Design review of a minibinder against a bacterial DUF4783 domain-containing protein

Target sequence: MYNNIQFIVKRYSINLMLLIIMSINSSFINQENTIEKIKKAIEITSPREIINLLHDDYELNIENELINSNKNKTELVLKNFFDQQPLKTLNFIHEGEVNNEINYILAEYKTETSSYSIIIFIKKKFDNLKISRLIINKE

Starting binder: MEVPPEVRRFFMRMARRMAERKGYDKAAEFLKEHEDSYEAFQAFLTAVALGLPEEFFREVEEAARA

Predicted structure:
């Protein structure tokens, strides 16, 4: 009997391979400066610096609240989060690639009372890298 | 490029907690049981990259109930 969950897992895994194949013809670019700017914006917990790094088609998901297309609202939501959960310890666990056009950063954001997992997806816009998805999930 | 197993497990634990908070209990159980699975890691990474993490949870939940 065929395992329906295994079929779903394989379908999504095949899509990852297709994303990699589609990116083969892309030029490599130097990403180091932009990645460090993104990491610094999180380290200083600056809503304004994060907003300046957002892709036009960005998506923010903080504690199950989804926001896109409204940077002013996004700045307020980020400000409220950082104010209510002041950073104590930030650990950048991993930097990886989905393909040569999509990068991700995985981090652990610890406060006095809570611990959060953060994943940041970074996508190319023209010659610049921008945050396409920012997910903050309480551990 | 290969991801260290401990990083993969951290990511999969995040995925499980996301599923739990949205009420996808069977998807969360699957993610817990497959915490070390590279294929499951690739699947969820792809779902998030496509902006479809809740769709992934819903599909796994429905398949688990079938």
């Amino acid at each position: 009997m065929y395992n329906n969950i295994q079929f779903i897992v394989k379908r999504y895994s095949i899509n990852l391979m297709l994303l990699i194949i589609m990116s083969i013809n892309s030029s490599f670019i130097n990403q180091e400066n932009t990645i460090e700017k993104i990491k610094k914006a999180i380290e200083i917990t600056s809503p304004r610096e994060i907003i300046n790094l957002l892709h036009d088609d960005y998506e923010l998901n903080i504690e199950n609240e989804l926001i896109n297309s409204n940077k002013n609202k996004t700045e307020l939501v980020l400000k409220n989060f950082f104010d209510q959960q002041p950073l104590k310890t930030l650990n950048f666990i991993h930097e990886g690639e989905v393909n040569n056009e999509i990068n991700y950063i995985l981090a652990e954001y610890k406060t006095e009372t809570s611990s959060y997992s953060i994943i940041i997806f970074i996508k190319k816009k023209f010659d610049n890298l921008k945050i396409s998805r920012l997910i903050i999930n309480k551990e | 490029m290969e991801v260290p197993p401990e990083v993969r497990r951290f990511f999969m634990r995040m995925a499980r907690r996301m599923a739990e908070r949205k009420g996808y209990d069977k998807a969360a159980e699957f993610l817990k049981e497959h915490e070390d699975s590279y294929e499951a890691f690739q699947a969820f990474l792809t779902a998030v990259a496509l902006g479809l993490p809740e769709e992934f949870f819903r599909e796994v939940e429905e398949a688990a109930r079938a």

Every structure and every effect on binding described here comes from computational prediction, and none has been measured.

The first candidate makes V7I, F30I and V60L in binder helices 1, 2 and 4. The starting design has no reliable placement on the target, so the old residues have no assignable contacts. The predicted effect on binding is a probable wash. These exchanges among hydrophobic residues leave the placement unresolved, and the starting design remains the reference.

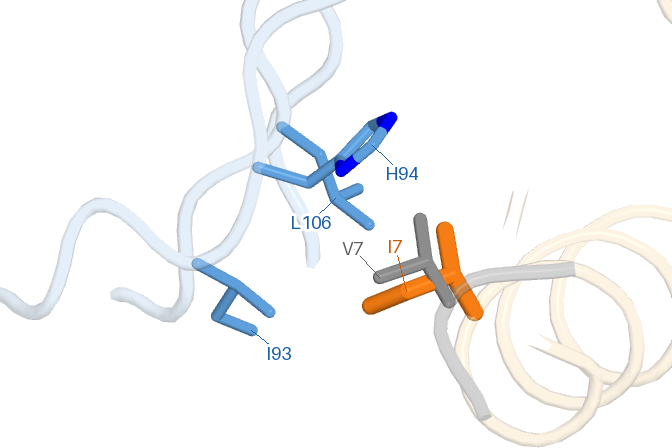
V7I near target Ile93, His94 and Leu106, with the old side chain gray, the new one orange and target residues blue. Throughout, dashed lines are the polar contacts of just the one model drawn; the text counts only contacts that most of the models share.

R17I and M18Q in helix 1 come with E39D in helix 3, again at positions without established partners. The variant behaves in the model as a compromised binder. It removes a positive charge, makes a methionine polar and shortens an acid, but with no dependable pose, contacts cannot explain the loss.

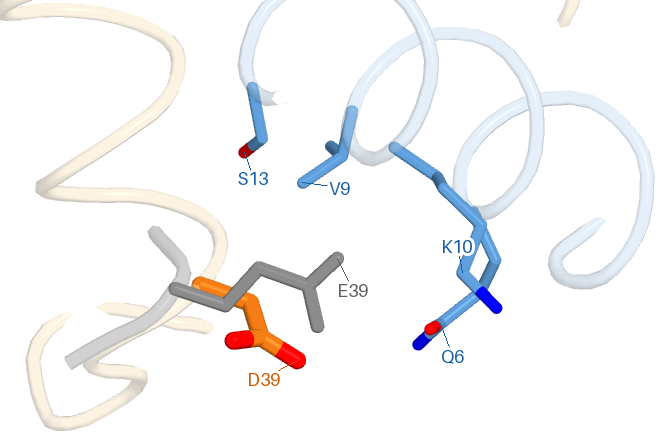
E39D with target Gln6, Val9, Lys10 and Ser13.

F41L and A47G both shrink helix 3 residues whose target contacts are unknown. The predicted grip on the target loosens. The variant finds no settled position either. Glycine tends to destabilize helices, which may contribute, although its effect cannot be separated from the loss of the aromatic ring.

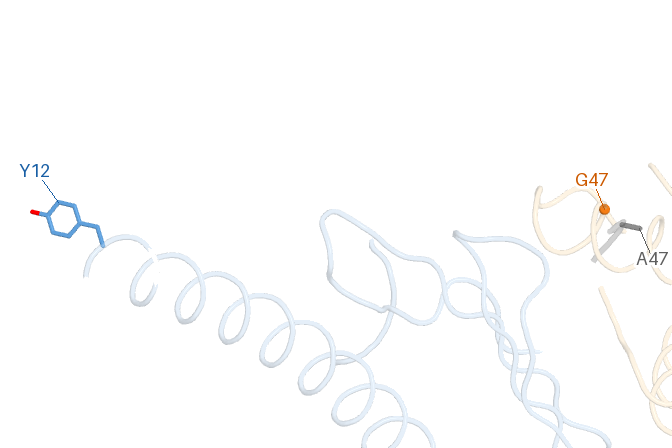
A47G with target Tyr12.

E39G and A49M also fall in helix 3, replacing an acid and a small hydrophobic residue that have no defined partners. By prediction, this variant may well bind less tightly than the reference. Its placement stays uncertain, so the cost could lie with the flexible glycine, the bulkier methionine or both.

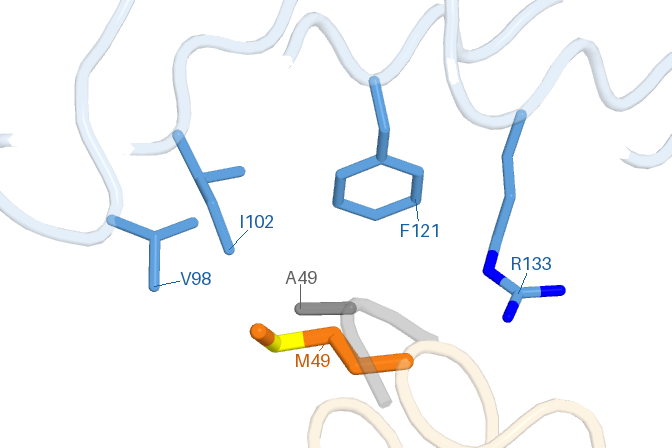
A49M with target Val98, Ile102, Phe121 and Arg133.

The next candidate combines K26E in helix 2, T46S in helix 3 and A64G in helix 4, none with a known contact beforehand. The computed verdict is improved binding, and all three are carried into a new reference. A defined pose emerges, in which binder Ser46 rests against target Leu16, binder Gly64 grazes target Met1, and binder Glu26 has no consistent partner. Serine and glycine may leave room for a closer approach, but no single substitution can be credited.

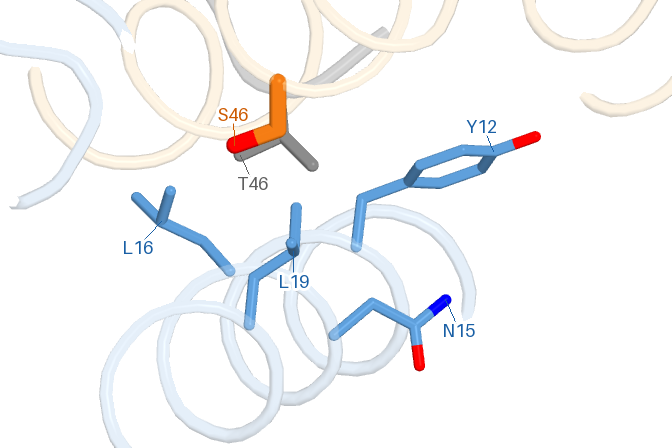
T46S with target Tyr12, Asn15, Leu16 and Leu19.

A49G is paired with the reversion G64A. Binder Ala49 sits against target Val98, Ile102 and Phe121, with its backbone hydrogen-bonded to target Arg133, while binder Gly64 only brushes target Met1. The predicted effect is a probable impairment. The pose becomes uncertain again. Glycine removes a methyl group from a hydrophobic patch that alanine seems to fit, though the reversion may share the blame.

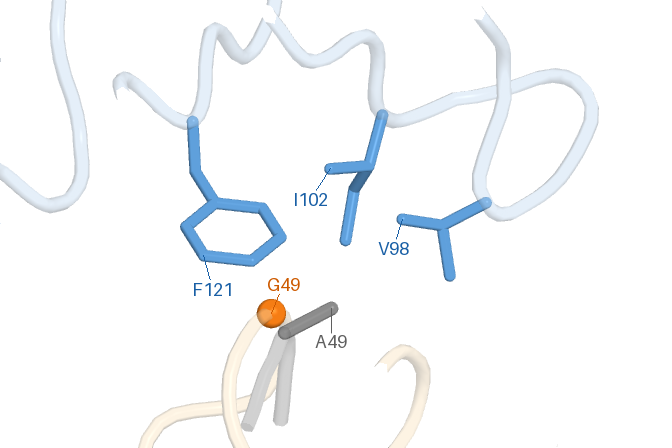
A49G with target Val98, Ile102 and Phe121.

V48E and A66K introduce charges in helix 3 and at the binder's C-terminus. Binder Val48 leans on target Phe121 and bonds through its backbone to target Arg133, and binder Ala66 skims target Asn4. The variant is modelled as a weaker binder. No reliable placement survives. A carboxylate is a poor substitute for valine against a phenyl ring, which makes V48E the likelier cause.

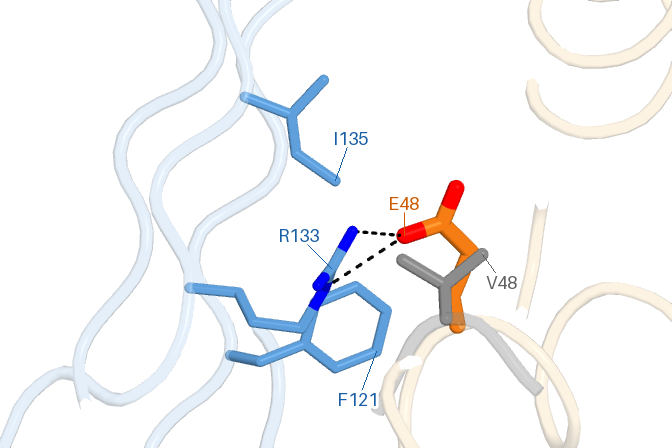
V48E with target Phe121, Arg133 and Ile135.

K22T shortens a helix 1 lysine that lies against target Asn64, and A49R replaces the alanine on the target's Val98, Ile102 and Phe121 patch. The predicted grip loosens sharply. The binder loses its defined position. Arginine probably brings too much bulk and charge to that patch, close to the target's own Arg133, and threonine may no longer reach Asn64.

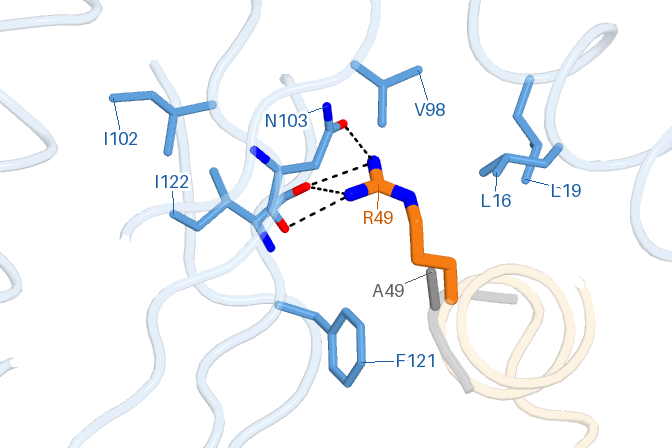
A49R with target Val98, Ile102, Phe121 and surrounding residues.

R8K changes a helix 1 arginine with no lasting target contact, and E39K reverses the charge of a helix 3 glutamate that grazes target Val9. In the model, this variant may well bind more tightly, and it becomes the reference with both substitutions. Neither lysine has a steady partner. Elsewhere, binder Phe11 gains packing on target Tyr104 and Leu106, and the backbone of binder Leu50 gains a hydrogen bond to target Arg133. Binder Phe30, Ala43 and Ser46 let go of target Ile5, Val9 and Leu16, respectively. The benefit seems indirect, with contact shifting from the target's N-terminal segment toward its strands.

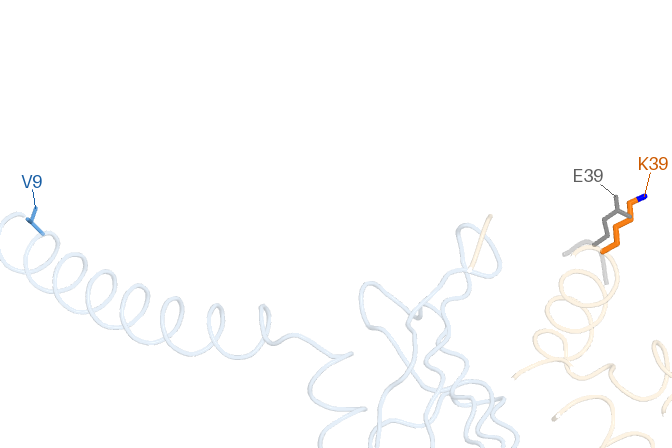
E39K with target Val9.

R17G, F41L and L45W follow. Binder Arg17 lies against target Glu139, binder Phe41 lightly touches target Tyr104, and binder Leu45 nestles among target Val98, Tyr104 and Phe121. The computed verdict is greatly reduced binding. The variant cannot be placed with confidence. Tryptophan may overfill the space that leucine occupies, while glycine removes a contact and may weaken helix 1. F41L has now appeared in two unfavorable candidates, but never alone.

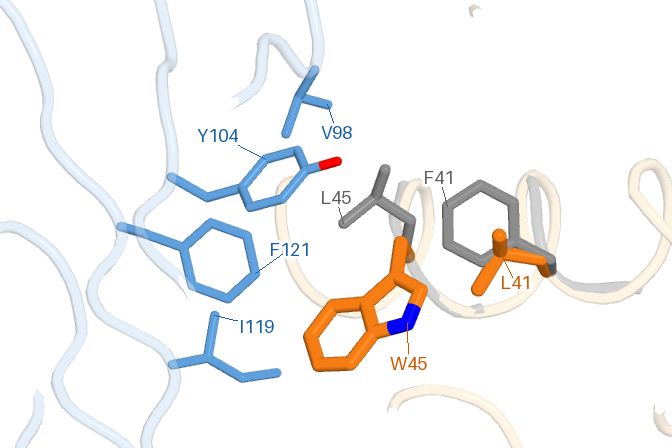
L45W and F41L laid onto the earlier design's pose, with target Val98, Tyr104, Ile119 and Phe121.

V7N and M18L alter helix 1, where binder Val7 packs against target His94 and binder Met18 skirts target Asn61, Asn64 and Asn137. The prediction is a probable impairment, and a large one. No stable pose remains. Asparagine is polar and a poor helix former, so it plausibly gives up valine's packing, though the branched leucine could also fit badly.

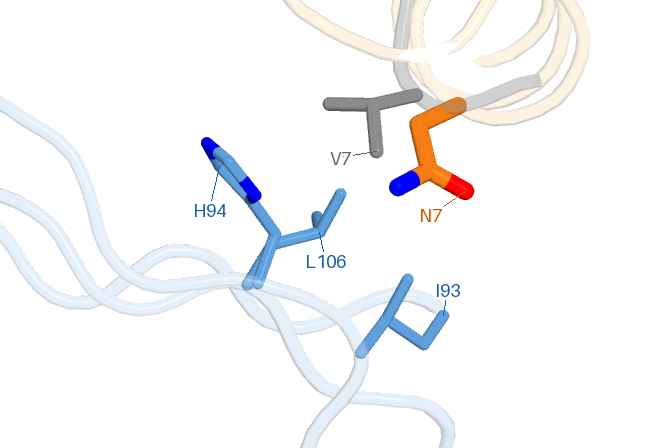
V7N laid onto the earlier design's pose, with target Ile93, His94 and Leu106.

F10L, F11L and M14R change the face that helix 1 presents to the target's strands. Binder Phe10 contacts target Ile93, Leu106, Ser117 and Glu139; binder Phe11 contacts target Tyr104, Leu106 and Ile119; and binder Met14 contacts target Ser117, Ile119 and Asn137. The variant behaves in the model as a severely compromised binder. Its placement is unresolved. The leucines probably cover less surface than the rings, and arginine brings a charge against Ile119, but their separate costs are unknown.

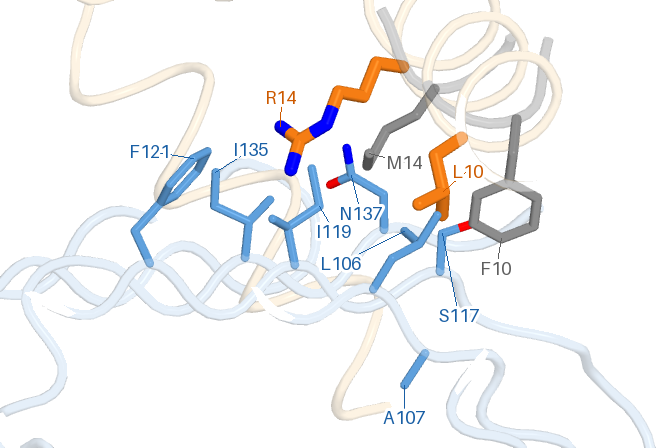
F10L and M14R laid onto the earlier design's pose, with target Leu106, Ser117, Ile119, Asn137 and nearby residues.

The next substitutions are M18R, R21T and V48W. Binder Met18 sits at the edge of the target's asparagine cluster, binder Arg21 lies on target Asn64 and hydrogen-bonds to the backbone of target Lys138, and binder Val48 meets target Phe121. The computed grip becomes much looser. The pose is lost. Threonine is probably too short to keep arginine's hydrogen bond, and tryptophan may crowd Phe121.

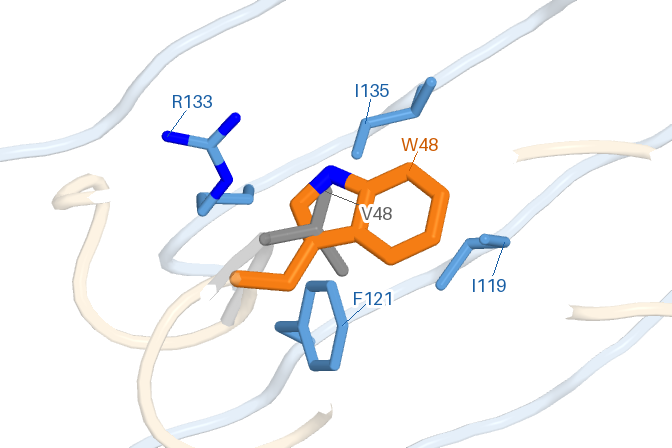
V48W with target Ile119, Phe121, Arg133 and Ile135.

M14Q replaces the methionine lying across target Ser117, Ile119 and Asn137, and G51N replaces a binder loop glycine that brushes target Arg133. This variant is expected to bind far less tightly than the reference. It has no dependable position. Glutamine has roughly methionine's length, so the result hints that hydrophobic character matters here, although asparagine could also disturb the loop after helix 3.

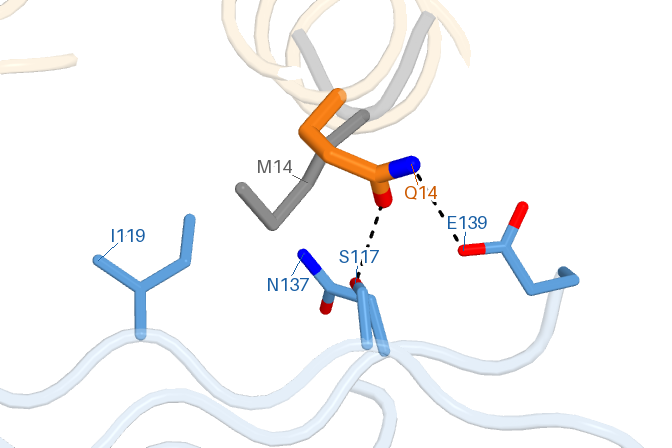
M14Q with target Ser117, Ile119, Asn137 and Glu139.

V3A, F11Y and S46K come together. Binder Val3 grazes target His94 and Tyr104, binder Ser46 grazes target Val98, and binder Phe11 packs against target Tyr104, Leu106 and Ile119. The predicted verdict is sharply reduced binding. New contacts cannot be assigned. Tyrosine may bury a hydroxyl on a hydrophobic surface, and lysine adds length and charge beside Val98; either could account for the loss.

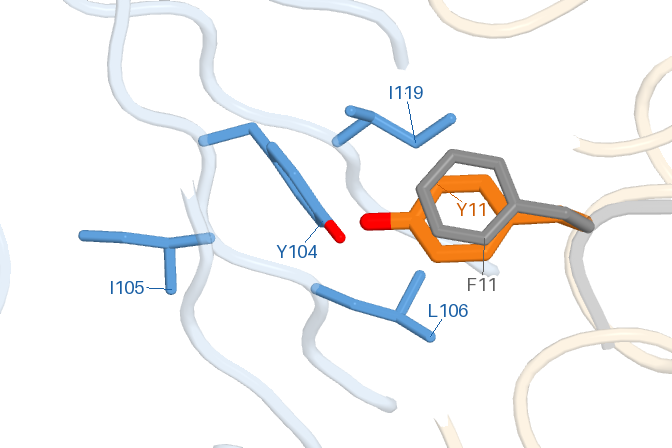
F11Y with target Tyr104, Ile105, Leu106 and Ile119.

V48Y and A49D replace neighbors in helix 3. Both old residues meet target Phe121, and binder Ala49 also touches target Val98 and bonds through its backbone to target Arg133. The modelled effect is a probable impairment of considerable size. The variant has no trustworthy pose. Tyrosine may be too large and aspartate too costly to bury, even with Arg133 nearby.

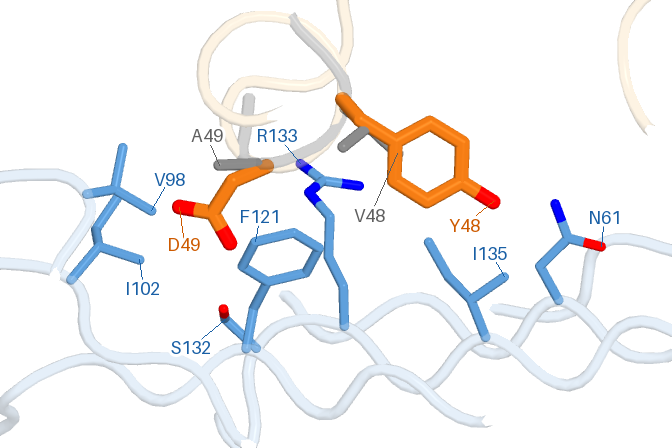
A49D and V48Y laid onto the earlier design's pose, with target Val98, Ile102, Phe121, Arg133 and adjacent residues.

L45I and A49E act on the same region, where binder Leu45 and Ala49 share target Val98 and Phe121, and the leucine also reaches target Tyr104. The variant is predicted to be a much poorer binder. Again the placement is uncertain. Isoleucine branches closer to the backbone and may pack differently, while glutamate adds bulk and charge. Every replacement of Ala49 so far has come with a predicted loss, suggesting a close fit, although each had a companion substitution.

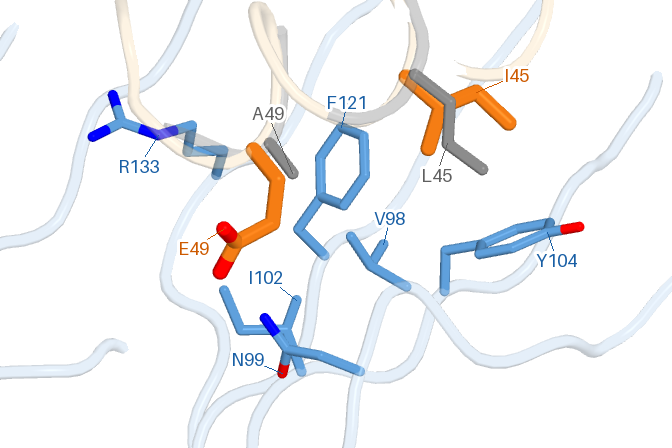
A49E and L45I laid onto the earlier design's pose, with target Val98, Ile102, Tyr104, Phe121 and nearby residues.

M14I and R21H return to helix 1. Binder Met14 spans target Ser117, Ile119 and Asn137, and binder Arg21 contacts target Asn64 and the Lys138 backbone. The predicted grip loosens. This time a pose persists, with binder Ile14 keeping Ser117 and Ile119 but missing Asn137. Binder His21 packs on and hydrogen-bonds to Asn64 but loses the Lys138 bond, and binder Lys22 leaves Asn64. Both new side chains are shorter, so reach may matter as well as chemistry.

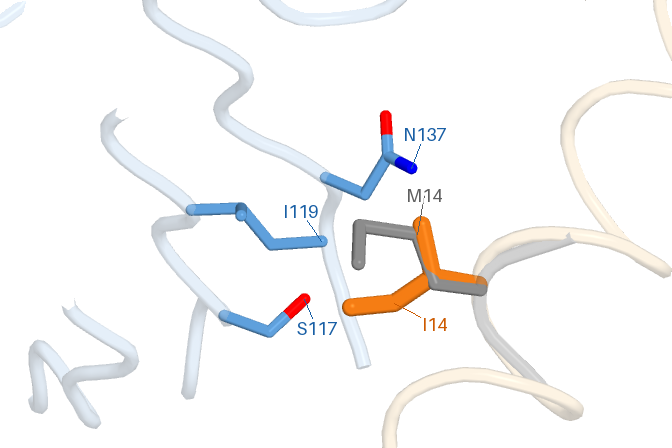
M14I, with the old binder laid onto the new pose, beside target Ser117, Ile119 and Asn137.

L31I in helix 2 and F56I in helix 4 replace hydrophobic residues that make no sustained contact with the target. The prediction is that this variant may well bind far more tightly, and both substitutions enter the reference. Neither isoleucine engages the target. Binder Met14 gains target Ile118 and binder Ala49 regains target Ile102, while binder Phe11 loses target Tyr104. Repacking within the binder may seat helices 1 and 3 better, but these modest contact changes do not fully explain so large a gain.

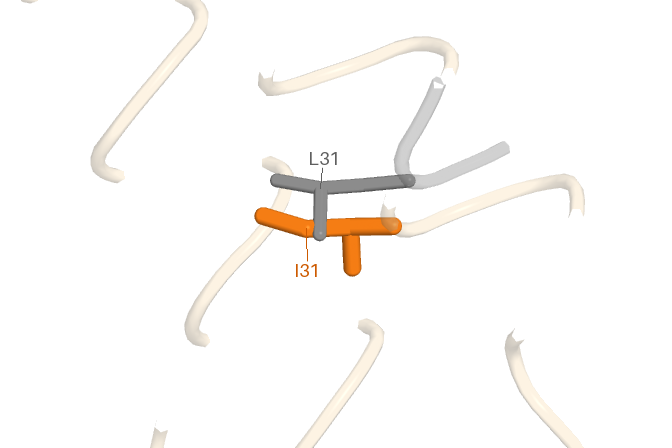
L31I, with no target residue close enough to be drawn.

This candidate is the best overall, with a confidently modelled interface and predicted binding far better than the start. It carries R8K, K26E, L31I, E39K, T46S, F56I and A64G.

Final binder: MEVPPEVKRFFMRMARRMAERKGYDEAAEFIKEHEDSYKAFQAFLSAVALGLPEEIFREVEEAGRA

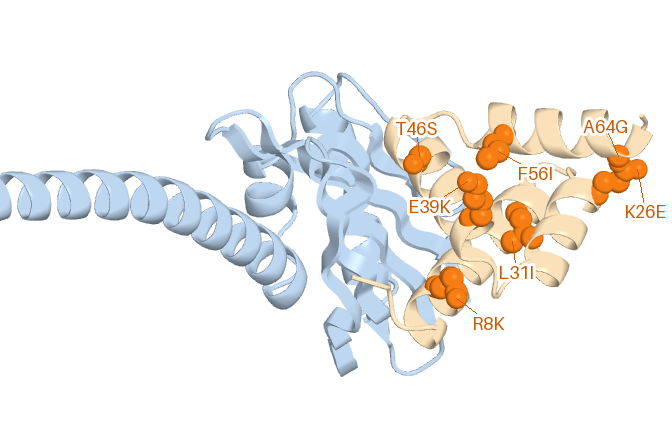
The whole final complex, with the target pale blue, the binder pale orange and side chains that differ from the start as orange spheres.

The predictions favor hydrophobic packing by binder helices 1 and 3 across the target's strands. In helix 1, they favor valine at position 7 against target His94, phenylalanine at 10 against target Ile93, Leu106, Glu108 and Ser117, and phenylalanine at 11 against target Leu106 and Ile119. Position 14 suits a long, flexible, nonpolar methionine covering target Ser117, Ile118, Ile119 and Asn137. Helix 3 needs more compact side chains, with Leu45, Val48 and Ala49 gathered around target Phe121 on the patch it forms with Val98, Ile102 and Tyr104. The backbone at binder positions 49 and 50 should remain available to target Arg133.

At the polar edge, the models favor long basic side chains. Binder Arg17 and Arg21 hydrogen-bond to the backbone of target Lys138, with Arg17 also lying against target Glu139 and Arg21 forming a salt bridge to target Glu63. Binder Arg21 and Lys22 both rest on target Asn64.

The predictions argue against charged or polar replacements on the hydrophobic face, large aromatics at 45 and 48, departures from alanine at 49, and shorter residues at 17, 21 and 22. Because substitutions always came in groups, these preferences are inferences. None of the retained substitutions is among the final interface's main contacts, so the predictions favor preserving that face and tuning the binder around it.